# Shaping a nanobody against a Methylobacterium DUF6894 protein

An aspartate stands among the valines, methionine and leucine of a largely hydrophobic helical surface on the target, a DUF6894 family protein from an unclassified Methylobacterium. This surface and a neighbouring strand form the site for a 120-residue nanobody. All structures and binding outcomes described here are computed predictions, and none comes from an experiment.

Target sequence: MRYFFDVHAGSLSDWDDVGIFVKDLDDAVSHATYMLAVVLGDIDRLGGDRHAVIMIRDSSGIPIATVKGHGREEPRVIFSLRR

Starting nanobody: QVQLQESGGGLVQAGGSLRLSCAASGSSASDLSVGWYRQAPGKQRELVAHSLVLGIRLYADSVKGRFTISRDNAKNTVYLQMNSLKPEDTAVYYCNANKVDGDPDDIDYWGQGTQVTVSS

Folding the sequences together gives this model.
Amino acid sequence: MRYFFDVHAGSLSDWDDVGIFVKDLDDAVSHATYMLAVVLGDIDRLGGDRHAVIMIRDSSGIPIATVKGHGREEPRVIFSLRR
Amino acid sequence: QVQLQESGGGLVQAGGSLRLSCAASGSSASDLSVGWYRQAPGKQRELVAHSLVLGIRLYADSVKGRFTISRDNAKNTVYLQMNSLKPEDTAVYYCNANKVDGDPDDIDYWGQGTQVTVSS
Repeated sequence: MRYFFDVHAGSLSDWDDVGIFVKDLDDAVSHATYMLAVVLGDIDRLGGDRHAVIMIRDSSGIPIATVKGHGREEPRVIFSLRR
Repeated sequence: QVQLQESGGGLVQAGGSLRLSCAASGSSASDLSVGWYRQAPGKQRELVAHSLVLGIRLYADSVKGRFTISRDNAKNTVYLQMNSLKPEDTAVYYCNANKVDGDPDDIDYWGQGTQVTVSS
């Protein structure tokens, strides 16, 4: 499955227009969690406010999950699936 | 030690384009977190684009949609493609790198800077 991973870190951001093939949504969340760690690891050097968000969009471009982090706290995963 | 060499700066009319290059030596660019900073006279140096591992690319809002950071690992070079240039983009542009698996307190590496001047 192709998923898109948008990044927000302070005043910096990226809109992912390429995407990555992963097995399923669980793998997409794991990938986003790793991305979050990379971003937060650099954020002090980049002058951010220690917050970062990875938004996962499905193959149609629709947001389906968000991984949020602040400093060294445990990441939060929030699913946006319609109920 | 990592050495960085910028090139590609110059004078360009508003609306024009430039491509900056940051050639790395002493380490593979794939082991580096590389960013482009700029500093206009009388202002603080600001991050405009950053290329992290995993293909993560970050942009300041002021350049998003106009600037694109990319890598060519075969040439050990990081690029900044700057389109739709505005006079407020006038600055000295610096590339900066640090090692991905290094101590956060390790020394950053900086290039010498390249001047970009956008005339109206």

Initially, binder Ser33 in CDR1 hydrogen-bonds to that aspartate, Asp42. In CDR2, Leu52, Val53, Leu54 and Ile56 cover the target helix, while Leu58 and Tyr59 meet the strand around target Ser13. Asn98 in CDR3 rests against target Arg45. Each variant is made from, and compared with, the working design, meaning the best design so far.

## I56L

Exchanging binder Ile56 for leucine is predicted to be damaging. The isoleucine lies against target Met35, Val38 and Val39, whereas the variant has no reliably modelled pose. The two side chains are equal in size and differ in where they branch, so this patch appears to select for shape. Ile56 stays.

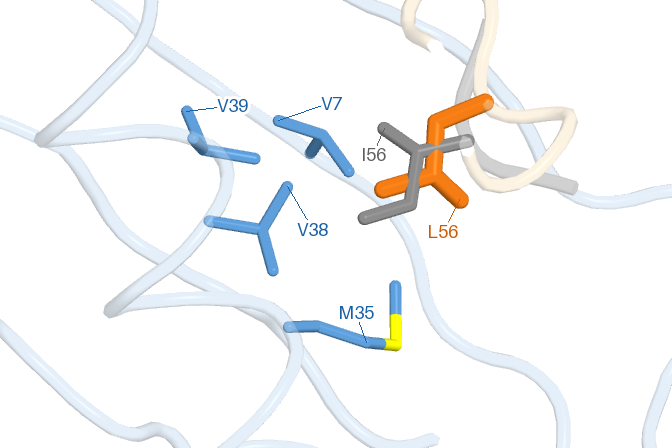
I56L is shown with the old side chain in gray, the new one in orange, and target Val7, Met35, Val38 and Val39 in blue. Throughout, dashed lines are the polar contacts of just the one model drawn; a bond that most other predictions lack is treated as absent in the text.

## S28I/L52T

The S28I/L52T variant underperforms in silico and is set aside. Binder Ser28 in CDR1 has no steady contact with the target, while Leu52 touches target Val38, Val39 and Asp42. The variant cannot be placed with confidence, and the pair does not reveal which mutation is responsible.

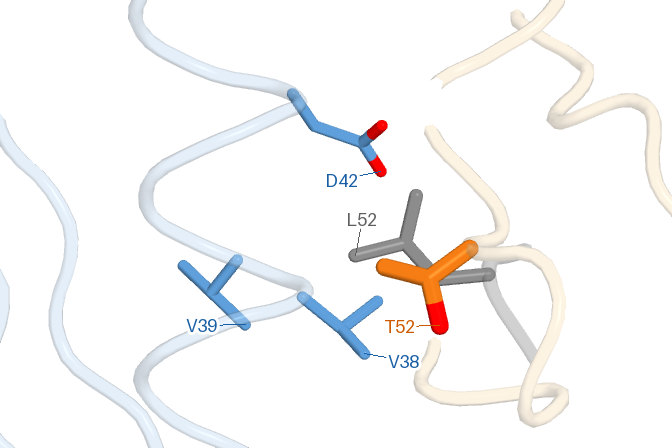
L52T is shown beside target Val38, Val39 and Asp42.

## R57H/L58W

With R57H/L58W in CDR2, predicted affinity is much lower. Binder Arg57 only brushes the target around Asp14 at this stage, but Leu58 nestles against target Val7, Leu12 and Ser13. Tryptophan may be too bulky for that space, although there is no dependable pose to confirm this and the histidine may share the blame. Neither mutation is kept.

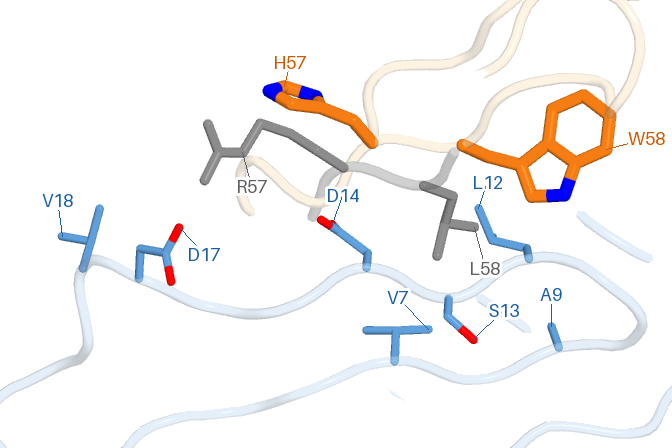
R57H and L58W appear with nearby target residues, including Val7, Leu12, Ser13 and Asp14.

## K99N/D103P

The CDR3 variant K99N/D103P outperforms the working design in silico and replaces it. Neither original residue contacts the target steadily. Afterwards, binder Asn99 grazes target Arg45, Pro103 has no steady partner, and Leu52 loses its contact with target Val39.

These contacts do not explain the gain. Proline may restrict the loop, or removing a lysine may ease repulsion near the target's arginine.

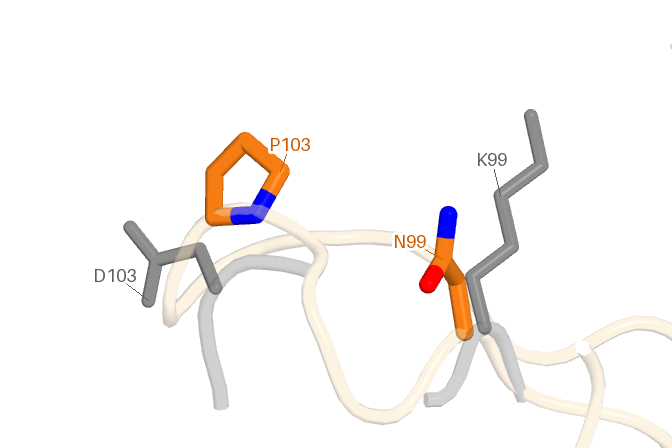
K99N and D103P are shown with no target residue close enough to be drawn.

## L52R/L58F

Predicted affinity decreases sharply with L52R/L58F, so both leucines remain. Binder Leu52 lies against target Val38 and Asp42, and Leu58 against target Val7 and Leu12. No trustworthy pose emerges for the variant. A long, charged arginine may suit the helix poorly despite the nearby aspartate, and a rigid ring may crowd the strand, but the two effects cannot be separated.

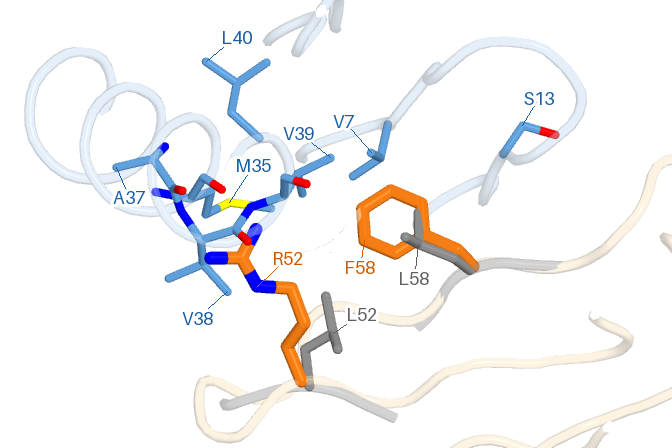
L52R and L58F are laid onto the earlier design's pose, among target residues including Val7, Ser13, Met35, Val38 and Val39.

## Y59L/N98L

The Y59L/N98L pair is predicted to be very harmful and is dropped. Binder Tyr59 forms a backbone-to-backbone hydrogen bond with target Ser13 and leans on Asp14, while binder Asn98 meets target Arg45. The variant's position on the target is uncertain. Leucine can make the same backbone bond as tyrosine, so the cause probably lies in side-chain fit at one or both positions.

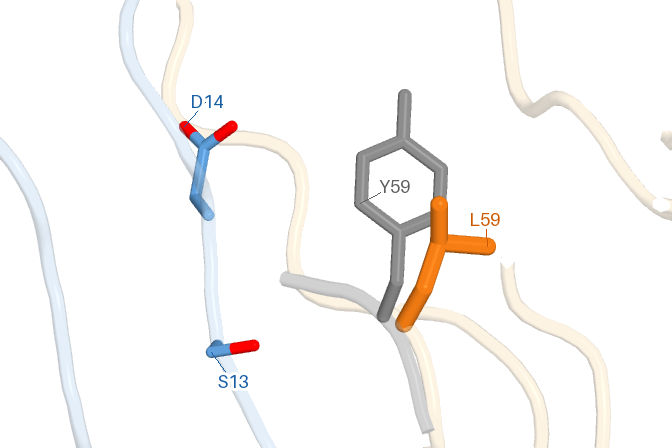
Y59L is shown next to target Ser13 and Asp14.

## N98F/V100P

The N98F/V100P pair is predicted to be advantageous and joins the working design. Where binder Asn98 reaches only target Arg45, Phe98 spreads across Asp42, Arg45 and Leu46. Binder Val100 has no steady contact, and its proline replacement just skims target Asp42.

The surroundings adjust as well. The hydrogen bond to target Asp42 passes from binder His50 to Ser33, and framework Leu47 gains target Leu46. Binder Leu52 trades target Asp42 for Val39, and Leu54 loses target Met35. Broader coverage of the helix by the aromatic ring is a plausible reason for the gain, though proline may also help by shaping CDR3.

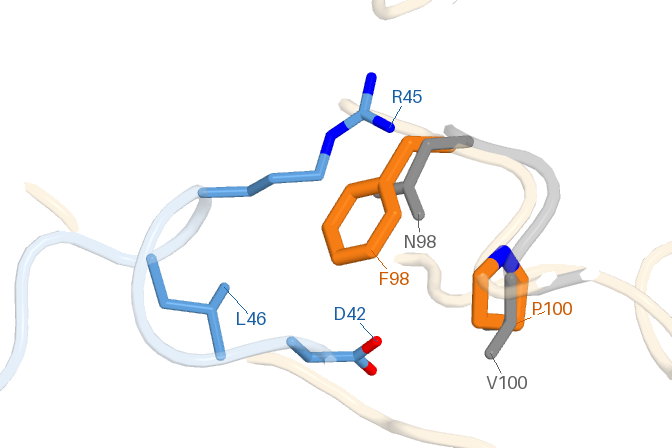
N98F and V100P are shown with target Asp42, Arg45 and Leu46.

## Y59F

Y59F is predicted to be tolerated, with no clear gain or loss. Binder Phe59 preserves both the backbone hydrogen bond to target Ser13 and the contact with Asp14. The tyrosine hydroxyl therefore seems dispensable, but the working design retains Tyr59.

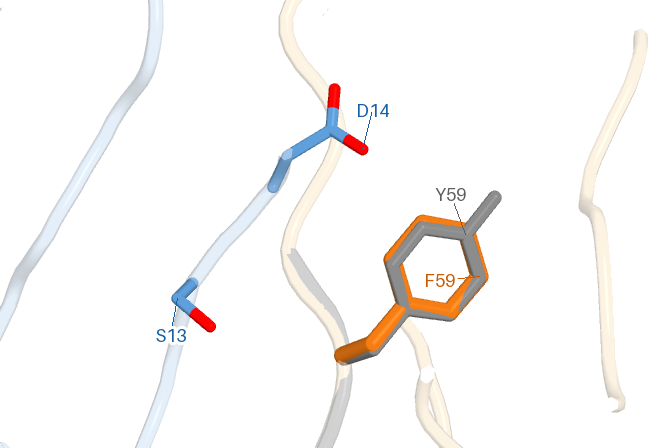
Y59F appears alongside target Ser13 and Asp14.

## R57V

Predicted affinity is lower with R57V, and the arginine is retained. In the working design, binder Arg57 lies against target Asp14 and forms a salt bridge with it. The short, uncharged valine scarcely reaches target Ser13 and Asp14.

Elsewhere, binder Ser33 loses its bond to target Asp42, and Phe98 loses target Leu46. Binder Leu54 regains target Met35, and Asp61 adds a backbone bond to target Ser11. The missing charge pair is the simplest explanation for the net loss.

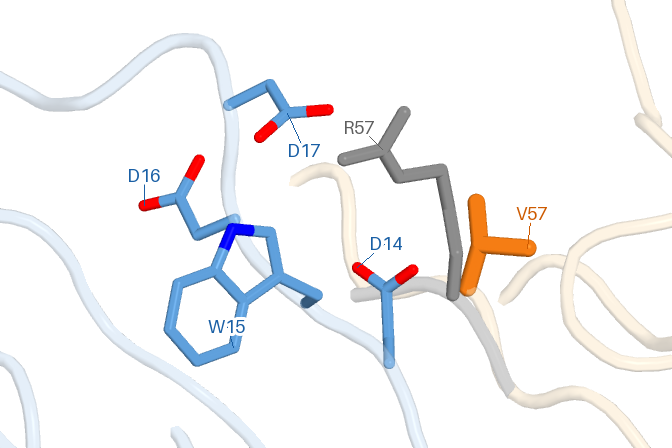
R57V is shown near target Asp14, Trp15, Asp16 and Asp17.

## L58M

The single mutation L58M is predicted to be severely damaging. Binder Leu58 fits against target Val7, Leu12 and Ser13, and with methionine the nanobody has no convincing pose. Hydrophobicity alone seems insufficient here, since a flexible, unbranched chain does not stand in for the compact fork of leucine. Leu58 stays.

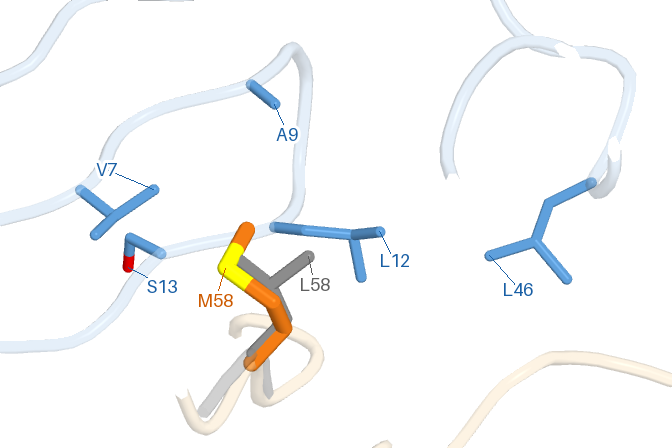
L58M is shown among target Val7, Ala9, Leu12, Ser13 and Leu46.

## Y59D

The Y59D variant underperforms in silico by a wide margin and is discarded. Binder Asp59 keeps the backbone bond to target Ser13, and Asp61 gains one to target Ser11, but the tyrosine's contact with target Asp14 disappears. Placing a carboxylate near that aspartate probably adds repulsion too. Together with Y59F, this suggests that the ring contributes something that backbone bonding cannot replace.

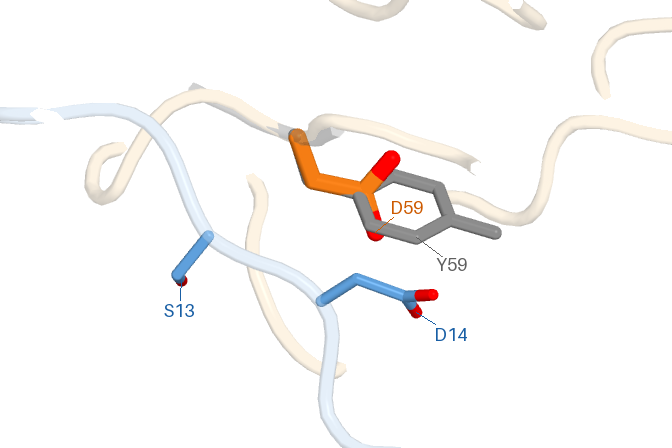
Y59D is shown beside target Ser13 and Asp14.

## I56W/R57H

Combining I56W with R57H makes predicted affinity much lower, and the working design is unchanged. Binder Ile56 ordinarily covers target Met35, Val38 and Val39, and Arg57 pairs with target Asp14. The new contacts cannot be assigned reliably. An oversized tryptophan and a mostly neutral histidine could each be costly, in line with the single mutations at these positions.

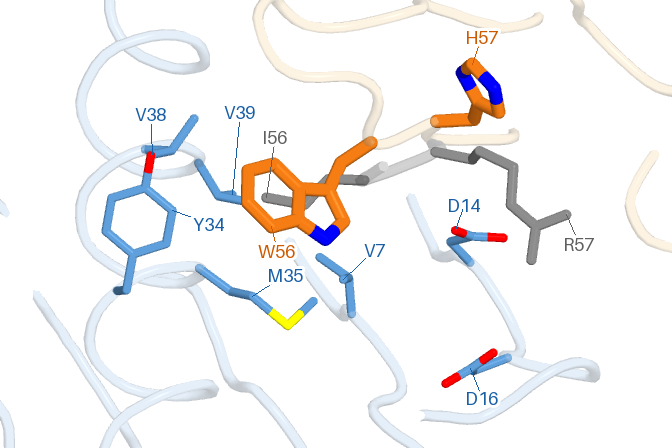
I56W and R57H appear with target residues including Asp14, Met35, Val38 and Val39.

## L58M/F98D

L58M/F98D is predicted to be highly damaging and is not adopted. It alters binder Leu58, against target Val7, Leu12 and Ser13, and Phe98, against target Asp42, Arg45 and Leu46, leaving no well-defined pose. Because L58M alone already causes a large predicted loss, this variant says little about aspartate at position 98.

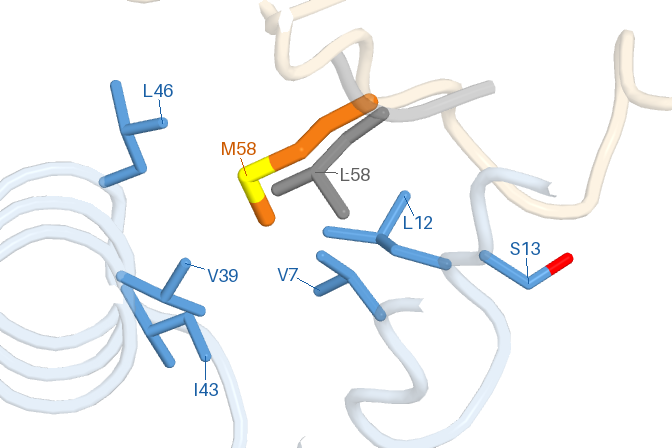
L58M is shown with target Val7, Leu12, Ser13, Val39, Ile43 and Leu46.

## R57G/P100V

With R57G/P100V, predicted affinity decreases steeply, so neither mutation is carried forward. Glycine removes the binder side chain that pairs with target Asp14, and valine replaces the proline at the fringe of target Asp42. The resulting pose is unresolved. Both changes could loosen their loops, and the lost salt bridge probably matters, but the value of Pro100 itself remains unknown.

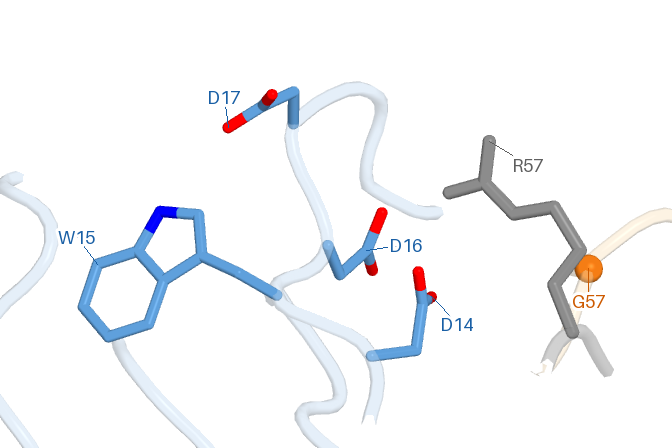
R57G is shown near target Asp14, Trp15, Asp16 and Asp17.

## L52T

With L52T alone, predicted affinity increases, and the variant becomes the working design. Binder Leu52 contacts target Val38, Val39 and Leu46, whereas Thr52 sits against Val38 and Asp42. Binder His50 now touches and hydrogen-bonds to target Asp42, and Asn99 gains a backbone hydrogen bond to target Arg45. Binder Val53 lets go of target Val38.

A smaller, more polar residue may give the aspartate room to engage the histidine. The same mutation is part of the unfavorable S28I/L52T pair, so either S28I causes that loss or threonine helps only alongside the CDR3 mutations acquired since.

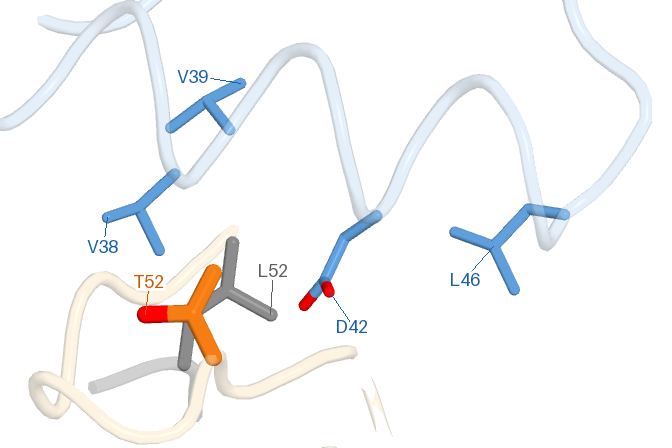
L52T is shown with target Val38, Val39, Asp42 and Leu46.

## D31L/D106E

D31L/D106E is predicted to be harmless but offers no clear advantage, and it is not kept. Binder position 31 in CDR1 has no steady target contact with either side chain. In CDR3, Glu106 makes the same backbone hydrogen bond to target Arg45 as Asp106, which may explain why the extra length matters little.

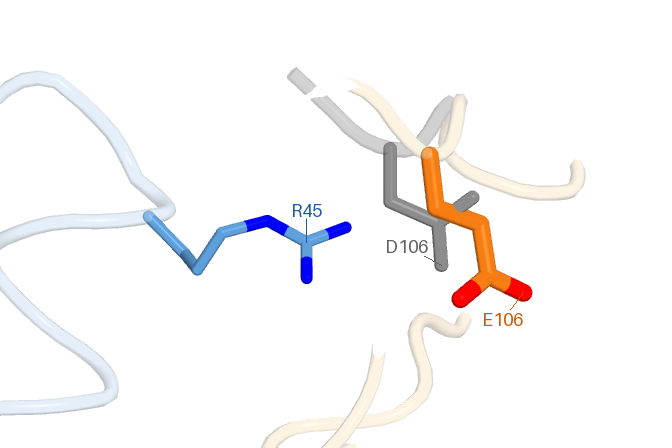
D106E is shown beside target Arg45.

## D31L/I107D

Predicted affinity is essentially unchanged by D31L/I107D, and the working design stands. Binder Leu31 again finds no steady partner, and position 107 only brushes target Arg45, whether as isoleucine or aspartate. An acid placed near an arginine does not necessarily form a salt bridge.

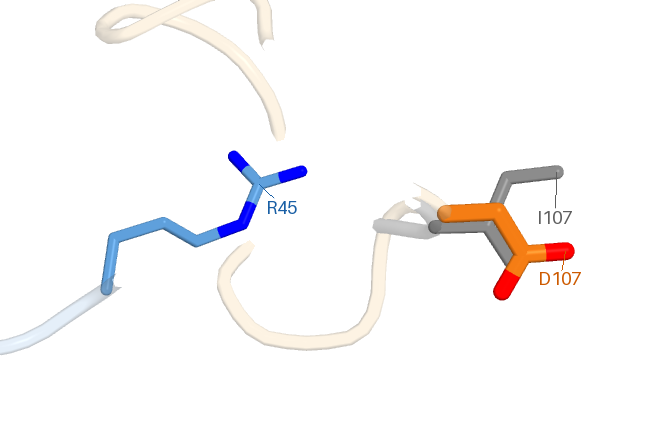
I107D is shown near target Arg45.

## I56L/P103Y

The I56L/P103Y variant greatly underperforms in silico and is rejected. Binder Leu56 keeps target Met35 but loses Val38 and Val39, and Tyr59 slips away from target Asp14. At binder position 103, tyrosine only grazes target Arg45, as proline does. These contacts and the earlier I56L result point to poorer packing at position 56, although losing the proline may add to the cost.

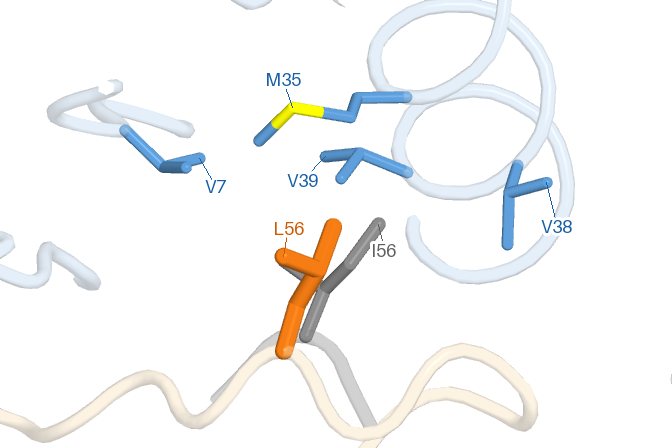
I56L is shown with target Val7, Met35, Val38 and Val39.

## L52T/N98F/K99N/V100P/D103P

The best design overall combines K99N/D103P, N98F/V100P and L52T. It far outperforms the starting nanobody in silico, and its interface is modelled with confidence.

Final nanobody: QVQLQESGGGLVQAGGSLRLSCAASGSSASDLSVGWYRQAPGKQRELVAHSTVLGIRLYADSVKGRFTISRDNAKNTVYLQMNSLKPEDTAVYYCNAFNPDGPPDDIDYWGQGTQVTVSS

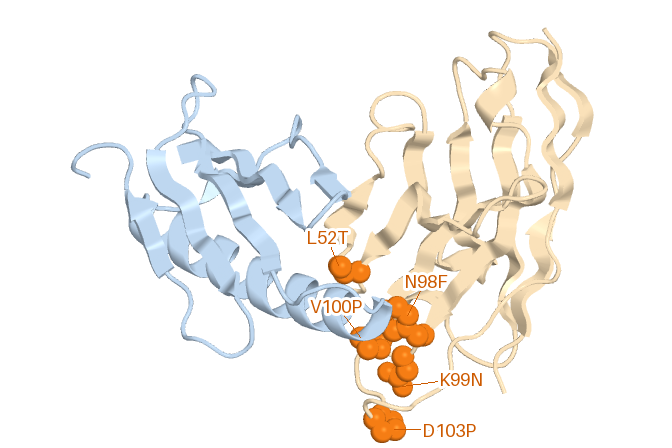
The whole final complex is shown with the target in pale blue, the binder in pale orange, and side chains that differ from the start as orange spheres.

## What this target wants from a binder

The predictions favor closely fitted, branched hydrophobic residues in CDR2: isoleucine at 56 against target Met35, Val38 and Val39, and leucine at 58 against target Val7, Leu12 and Ser13. Along the strand, they favor arginine at 57 to pair with target Asp14, and tyrosine or phenylalanine at 59, whose backbone bonds to target Ser13.

Around target Asp42, the preferred binder surface is polar, with hydrogen bonds from Ser33 and His50 and a small threonine at 52. Binder Phe98 covers the helix from Asp42 to Leu46, while target Arg45 takes backbone hydrogen bonds from binder Asn99 and Asp106 and a salt bridge from Asp108. The favored CDR3 mutations, including the prolines at 100 and 103, are supported only as pairs.

Binder positions 31, 106 and 107 appear tolerant of the changes tried. The predictions argue against reshaping the side chains at 56 and 58, even conservatively, against removing the positive charge at 57, and against replacing the ring at 59 with an acid.